Side-chain replacements in a minibinder against an IrrE N-terminal-like protein

The target, an IrrE N-terminal-like domain-containing protein from Nocardioidaceae: MKNTYSPWDELASLPHIDLVWERLSDRKGEYRHWEQRIALDPRMRRHQARSVLCHELRHVAACDVVTHCGRTNLLQERRADRDAARLLVDVHDLGEVVAAHGEHHPTLARDLGVSLHIVRTRLANLHPSELHYLRGRQGAIGA

The starting binder, 84 residues long: MSEEEALKIVRKAIKNVREGKKSKEDAHNELRDVIEEVVEGSKRKISDSYIQELNSLAYKAVYKGDEEALEELEEKLKAIIENQ

Predicted starting complex, target first:
Amino acid sequence: MKNTYSPWDELASLPHIDLVWERLSDRKGEYRHWEQRIALDPRMRRHQARSVLCHELRHVAACDVVTHCGRTNLLQERRADRDAARLLVDVHDLGEVVAAHGEHHPTLARDLGVSLHIVRTRLANLHPSELHYLRGRQGAIGA
Amino acid sequence: MSEEEALKIVRKAIKNVREGKKSKEDAHNELRDVIEEVVEGSKRKISDSYIQELNSLAYKAVYKGDEEALEELEEKLKAIIENQ
């Protein structure tokens, strides 16, 4: 794997952001902007914890706050998901794992060290140049 | 997982970070794996608050170089294993 990004390294570079581990009723992670705090569910497996932390760090980077507008909140969540998936899954690493194991998403998630949700999000948000690269790589292997 | 095996992995991971032989993320992953294996191997249900303490100590031991957190992590892992 050539991707060297770590959300734990990113968190460590942000000394003002407090990490707490606590069970949340309806989600696995939460960024509380006014507290400068990320909460993570303590029972998450490490691939999921890594993925959810990266998602919450996208809210930190954008200075997201919960609003009274459901559409705005949904767009913030979708942007955080897309941006986290791109940070966590480099297209070249994705190409390597798909070439080795095919398109079985749970296997891809395990090999990439991310949640199944992140794999699905990455695949749903490929730039045209990335899609072209992946098709070329699979064609070369499958041909 | 035996107590000796768990503590050896934890101590080696931290030593390797201090010597520049291992990245902080790799060491953190190893500590997280030890925590998961010890908690899953326990015949007693480990409370959420205890797991949150273990996770916090692992992060501090690796990313903050916190010696007291390392010692407390070792003690808590031993306690889980010995109370099987």

The site on the target combines an arginine-rich patch (Arg23, Arg43, Arg45, Arg46 and Arg50) with a largely nonpolar surface (Trp8, Leu11, Ala12, Trp21 and Pro42), bordered by Ser6 and Asp9. The binder meets it mainly through helices 2 and 3. Every structure and change in binding described here is computed, and none is measured. Each variant is made from the current lead, initially the starting binder, and compared with it.

1. How does Asp33Gln look for binding? Promising: predicted binding improves. This helix 2 residue gives up its salt bridge to target Arg46 but still rests against it. That arginine gains a hydrogen bond from binder Asn29 and a salt bridge with binder Glu36, which may more than repay the loss. The variant becomes the current lead.

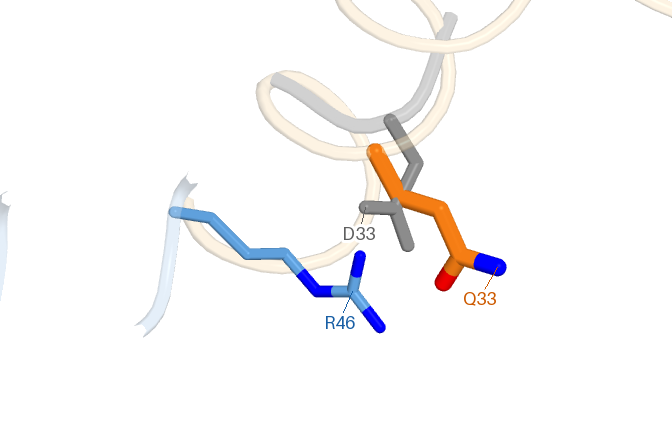
Asp33Gln beside target Arg46, with the old side chain gray, the new one orange and target residues blue, as in all close-ups. Throughout, dashed lines are the polar contacts of just the one model drawn; the description keeps to bonds found in a majority of the models.

2. How does Asn29Asp compare with the current lead in affinity? It is predicted to fall short. On helix 2, the amide's hydrogen bond to target Arg46 gives way to simple packing. Binder Asp26 picks up a salt bridge to that arginine, but binder Arg32 and Gln33 lose their contact with it, so the added charge may disturb a favorable arrangement.

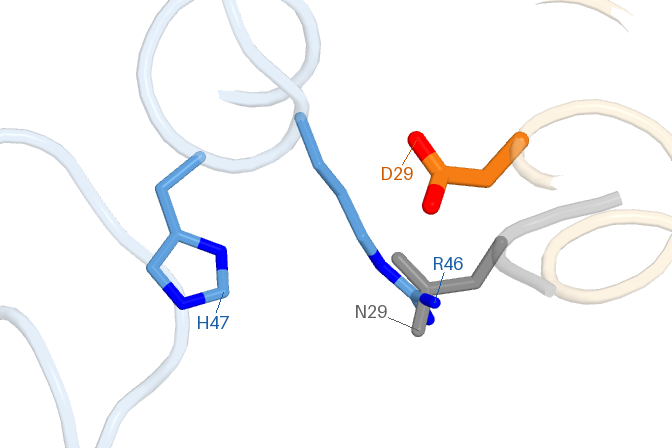
Asn29Asp with target Arg46 and His47.

3. Is binding enhanced by Arg32Leu, Glu40Trp and Tyr59Val together? No, it is predicted to be greatly diminished, and no reliable bound structure emerges. In the lead, Arg32 contacts target Met44 and Arg46, Glu40 pairs with target Arg45, and Tyr59 lies against target Trp8 and Leu11. No single replacement can be blamed.

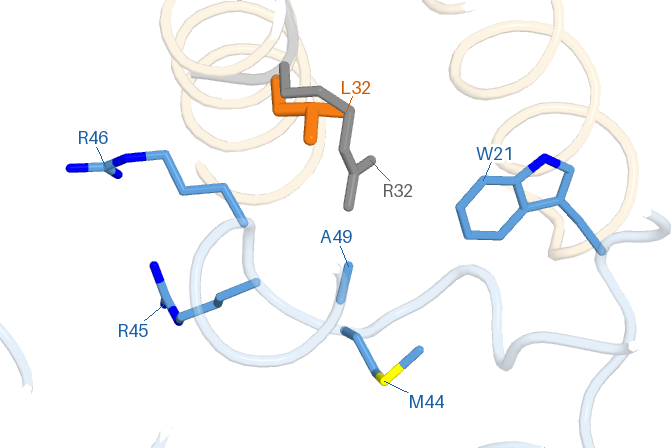
Arg32Leu with target Trp21, Met44, Arg45, Arg46 and Ala49.

4. How does Asp48Glu look for binding? Very poor; predicted binding deteriorates sharply. The longer acid on helix 3 keeps both salt bridges, to target Arg23 and Arg43, and adds packing against Arg23. Elsewhere, binder Arg32 loses contact with target Arg46. These small shifts do not explain so large a decline.

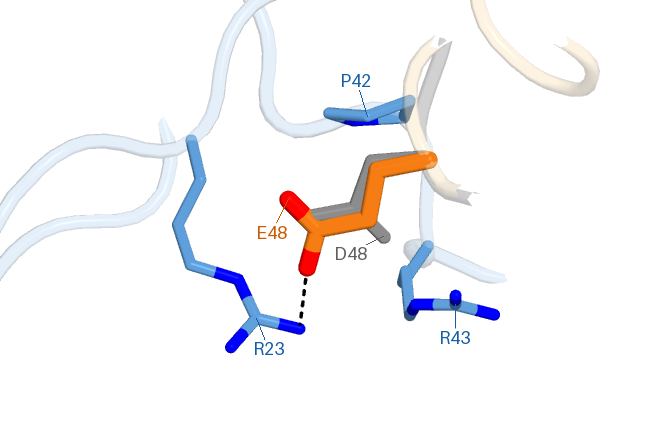
Asp48Glu with target Arg23, Pro42 and Arg43.

5. Where does Arg32Gln stand against the current lead? It outperforms the lead in predicted affinity. The helix 2 arginine's hydrogen bond to the backbone of target Met44 disappears, while glutamine still packs against target Arg46. Removing a positive charge beside that arginine plausibly relieves repulsion. This variant takes over as lead.

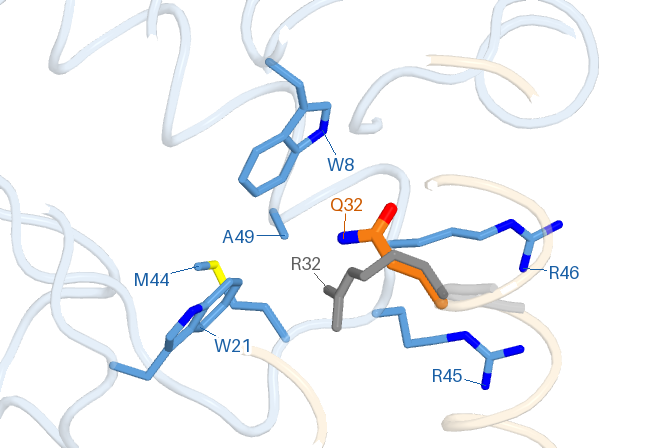
Arg32Gln with target Trp8, Trp21, Met44, Arg45, Arg46 and Ala49.

6. Does Glu36Val enhance binding? No, modelled binding is much diminished. From helix 2, glutamate packs against target Arg45 and Arg46, and makes both a salt bridge and a backbone hydrogen bond with the latter. Valine, short and nonpolar, only grazes Arg45, and the hydrogen bond from binder Asn29 also goes. Reach and charge both seem to matter here.

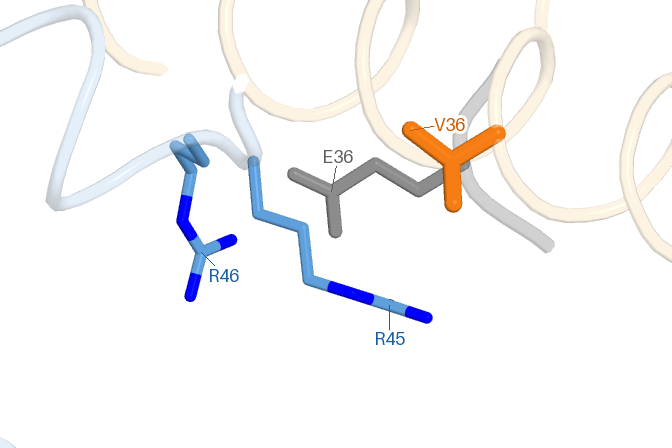
Glu36Val with target Arg45 and Arg46.

7. What is the outlook for Asp48Arg? Poor, with a steep fall in predicted binding. The salt bridges to target Arg23 and Arg43 vanish. The new arginine lies against target Pro42 and Arg43, bringing two positive charges together, and the resulting repulsion is a likely cause.

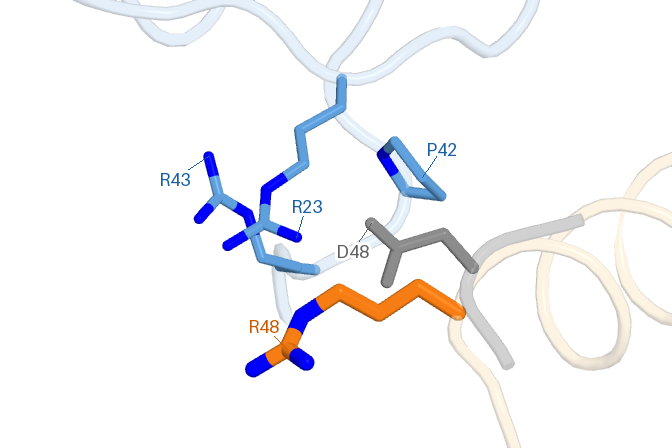
Asp48Arg with target Arg23, Pro42 and Arg43.

8. How does the combination of Asp26Lys, Asn29Lys and Ile51Leu compare with the lead? Its predicted affinity falls far short. Position 26 has no stable target contact either way, and Leu51 keeps isoleucine's contacts with target Pro42 and Arg43. Lys29 loses the hydrogen bond to target Arg46, and binder Glu25 loses its bonds to target Ser6 and Arg50. Extra positive charge near the arginines is a suspect, though the replacements are not separated.

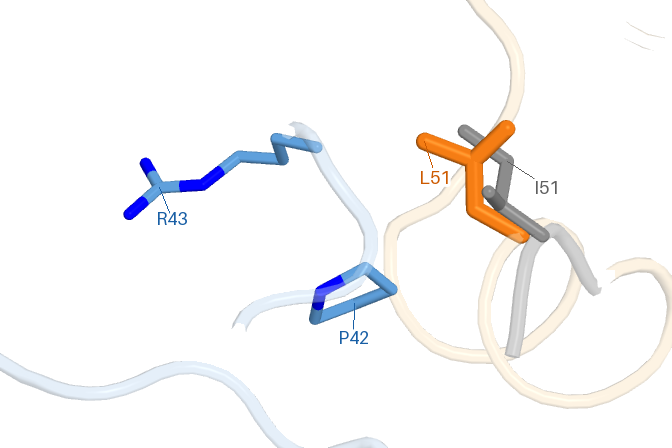
Ile51Leu with target Pro42 and Arg43.

9. Is binding enhanced by Tyr59His? No, it is computed to be greatly diminished. Tyrosine on helix 3 covers target Trp8 and Leu11; histidine keeps Trp8 but touches Leu19 in place of Leu11. The smaller, more polar ring probably fills this nonpolar patch less well.

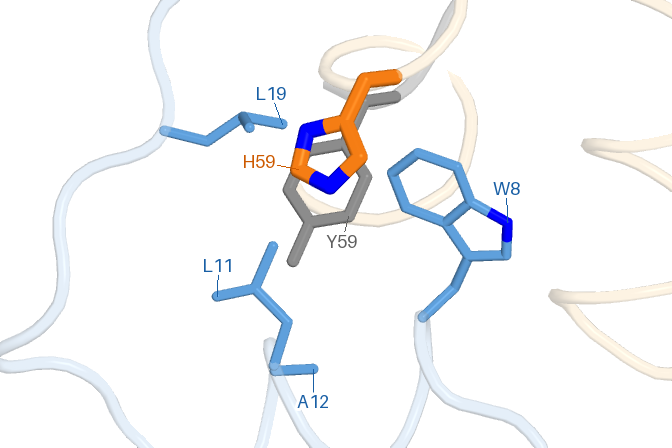
Tyr59His with target Trp8, Leu11, Ala12 and Leu19.

10. How does Asn55Ser look for binding? Very poor; modelled binding drops sharply. Serine on helix 3 still touches target Trp21 but loses asparagine's hydrogen bond to the backbone of target Pro42. It may be too short to bridge the two residues by either bonding or packing.

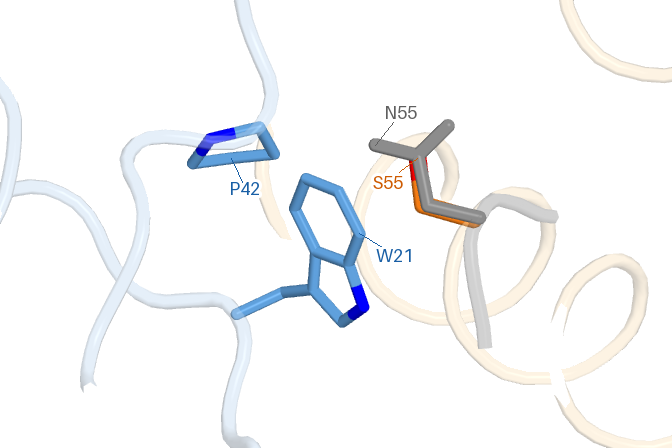
Asn55Ser with target Trp21 and Pro42.

11. How does Ile46Glu measure up to the current lead? It falls short in predicted affinity. This binder loop residue hydrogen-bonds to target Arg43 through its backbone, both before and after. The new acid gains no salt bridge, and binder Asp48 stops packing against Arg43, but the contacts offer no clear explanation.

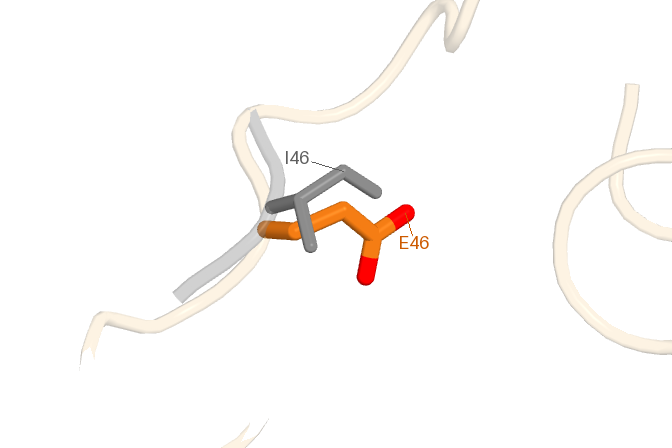
Ile46Glu, with no target residue near enough to be drawn.

12. Does Asp48Ile enhance binding? No, predicted binding is essentially unaltered, and the lead stays. Isoleucine forfeits both salt bridges but packs against target Arg23 and Arg43, perhaps compensating through contact with their hydrocarbon stems. Since glutamate keeps the bridges and fares far worse, fit may count for more than negative charge here.

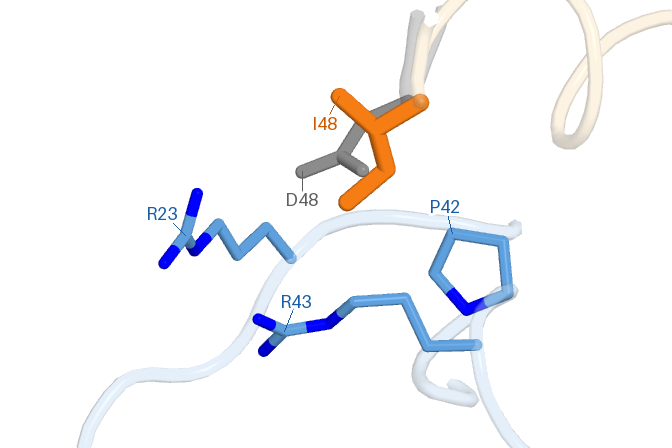
Asp48Ile with target Arg23, Pro42 and Arg43.

13. How do His28Met, Gln32Leu and Glu36Asp look together? Very poor; predicted binding deteriorates greatly, with no dependable placement on the target. In the lead, His28 rests on target Trp8, while Gln32 and Glu36 engage target Arg46. A shorter acid at 36 might not reach its partner, but any of the three could be responsible.

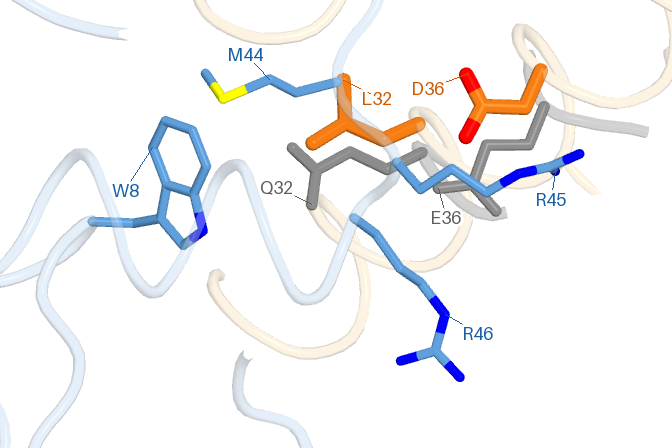
Glu36Asp and Gln32Leu with target Trp8, Met44, Arg45 and Arg46.

14. How does Lys24Phe compare with the lead? It is predicted to fall far short. Lysine on helix 2 only brushes target Asp9. With phenylalanine, the binder docks differently: the residue packs against target Trp21, Arg46 and Ala49 and forms backbone hydrogen bonds with target Pro42 and Met44. These new contacts apparently cannot make up for the original arrangement.

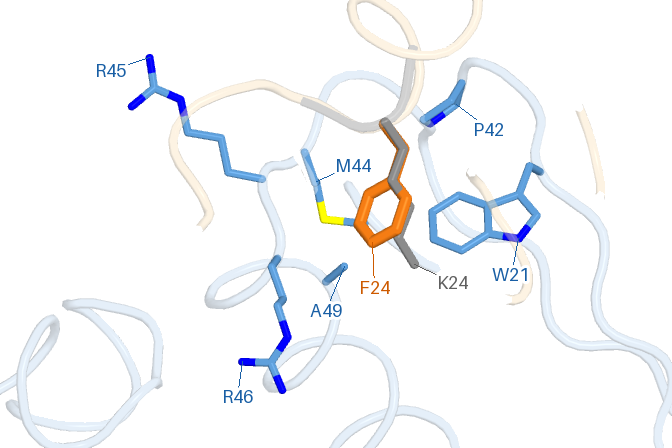
Lys24Phe with target Trp21, Pro42, Met44, Arg45, Arg46 and Ala49, the old binder laid onto the new pose.

15. Is binding enhanced by Glu25Arg, Gln33Met and Tyr63Thr? No, it is expected to be much diminished, and the bound arrangement is uncertain. In the lead, Glu25 bonds to target Ser6 and Arg50, Gln33 touches target Arg46, and Tyr63 covers target Trp8, Asp9 and Ala12. Reversing a charge and removing a ring could each be costly, but their effects are inseparable here.

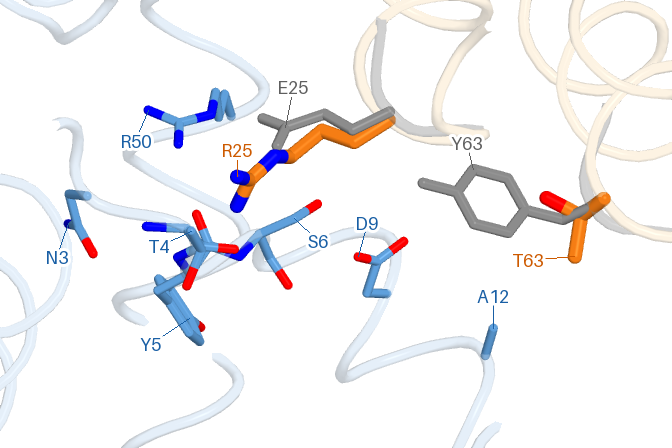
Glu25Arg and Tyr63Thr, laid onto the earlier design's pose, with target residues including Ser6, Asp9, Ala12 and Arg50.

16. What is the outlook for Gln33Asp, Gln52Arg and Glu74Leu? Poor; predicted binding deteriorates. Arg52 touches target Trp21 as glutamine does, and position 74 on helix 4 makes no lasting target contact. Asp33 regains its salt bridge to target Arg46, while binder Asn29 and Glu36 lose their bonds to it. This mirrors the first variant, though the other two replacements may contribute.

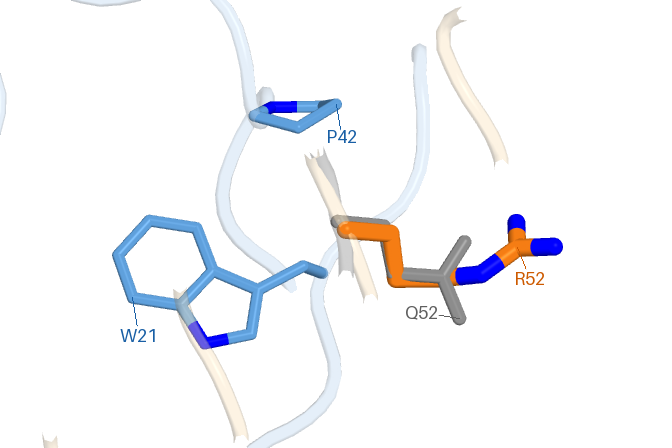
Gln52Arg with target Trp21 and Pro42.

17. Where does Ile51Ser stand against the current lead? Far below it in predicted affinity. Isoleucine on helix 3 nestles against target Pro42 and Arg43, whereas serine holds neither. Binder Ile46 and Asp48 also lose their bonds to Arg43. Nonpolar bulk probably helps seat this target loop.

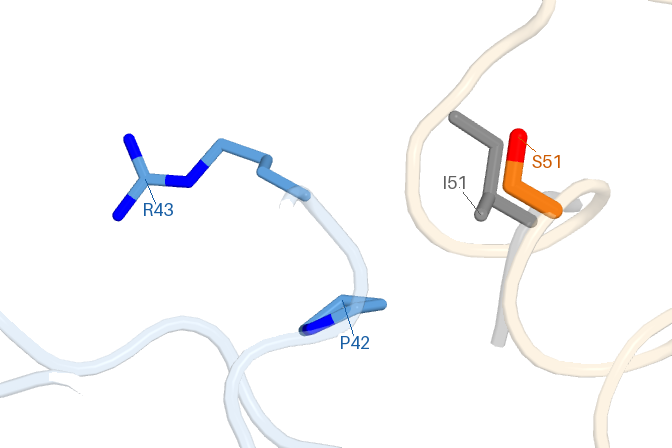
Ile51Ser with target Pro42 and Arg43.

18. Do Gln52Met, Asn55Phe and Tyr63Phe enhance binding? No, computed binding is greatly diminished, and no trustworthy complex results. In the lead, positions 52 and 55 meet target Trp21, Asn55 bonds to target Pro42, and Tyr63 hydrogen-bonds to target Asp9. Crowding at 55 or loss of the tyrosine hydroxyl might matter, but neither is tested alone.

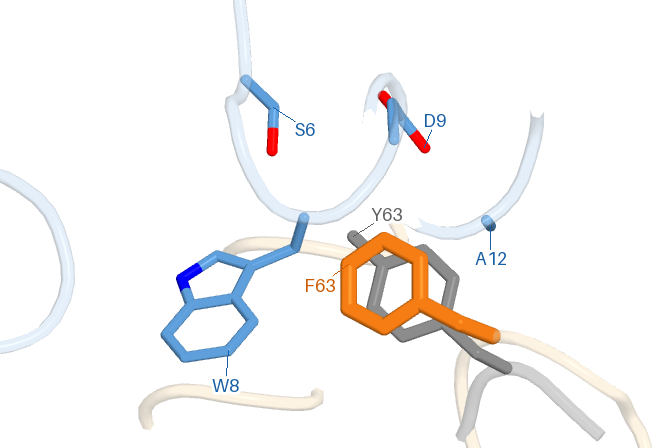
Tyr63Phe with target Ser6, Trp8, Asp9 and Ala12.

19. How do Ile51Leu, Gln52Ala and Asn55Leu look for binding? Promising: predicted binding improves. Leu51 keeps contact with target Pro42 but leaves Arg43. Ala52 and Leu55 now each pack against both target Trp21 and Pro42, and binder Tyr59 gains a hydrogen bond to the backbone of target Ala12. A snug nonpolar cluster seems to outweigh the loss of the Pro42 hydrogen bond and of the bonds from binder Ile46 and Asp48 to target Arg43. The credit belongs to the set, which is carried forward.

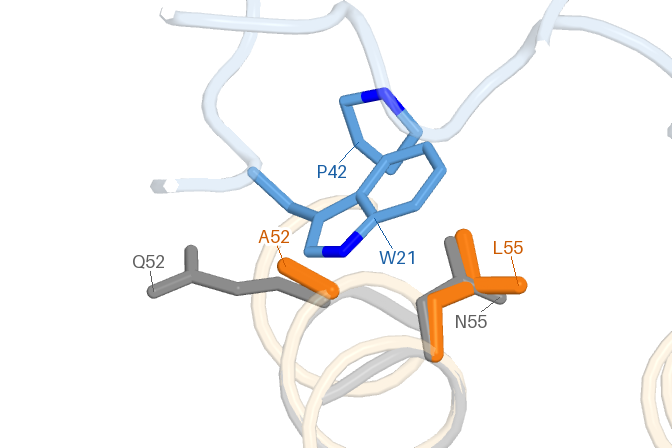
Gln52Ala and Asn55Leu with target Trp21 and Pro42.

This last variant is the best overall, carrying Arg32Gln, Asp33Gln, Ile51Leu, Gln52Ala and Asn55Leu. It is predicted to bind far better than the starting binder, with a confidently modelled interface.

Its sequence: MSEEEALKIVRKAIKNVREGKKSKEDAHNELQQVIEEVVEGSKRKISDSYLAELLSLAYKAVYKGDEEALEELEEKLKAIIENQ

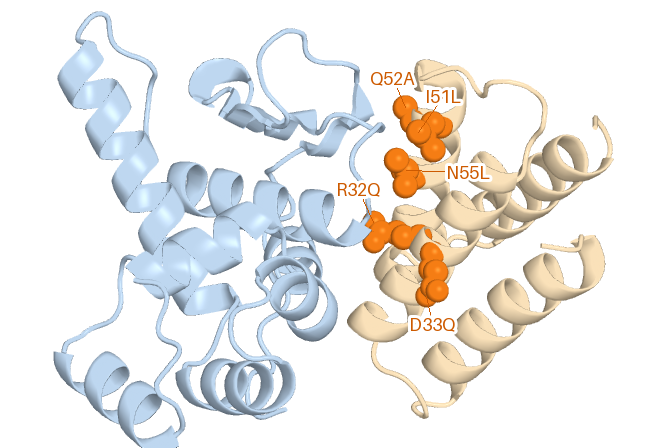
The final complex, with the target pale blue, the binder pale orange and side chains that differ from the start as orange spheres.

On binder helix 2, the predictions favor a long acid, Glu36, reaching target Arg45 and Arg46, with neutral amides at 29, 32 and 33 around Arg46. Glu25 and Glu40 pair with target Arg50 and Arg45, and His28 rests on target Trp8, although none of these three is varied alone.

On helix 3, they favor Leu51, Ala52 and Leu55 as a nonpolar group over target Trp21 and Pro42, and a large aromatic, Tyr59, against target Trp8 and Leu11. Tyr63 extends that contact and bonds to target Asp9, though it too is changed only in combination. Position 48 accepts aspartate or isoleucine, but not glutamate or arginine.

The predictions argue against positive charge facing the target's arginines, shrinking positions 36, 51, 55 or 59, and placing phenylalanine at 24. They also discourage adding acids merely because the site is basic: aspartate at 29 or 33 fares worse than the neutral amide.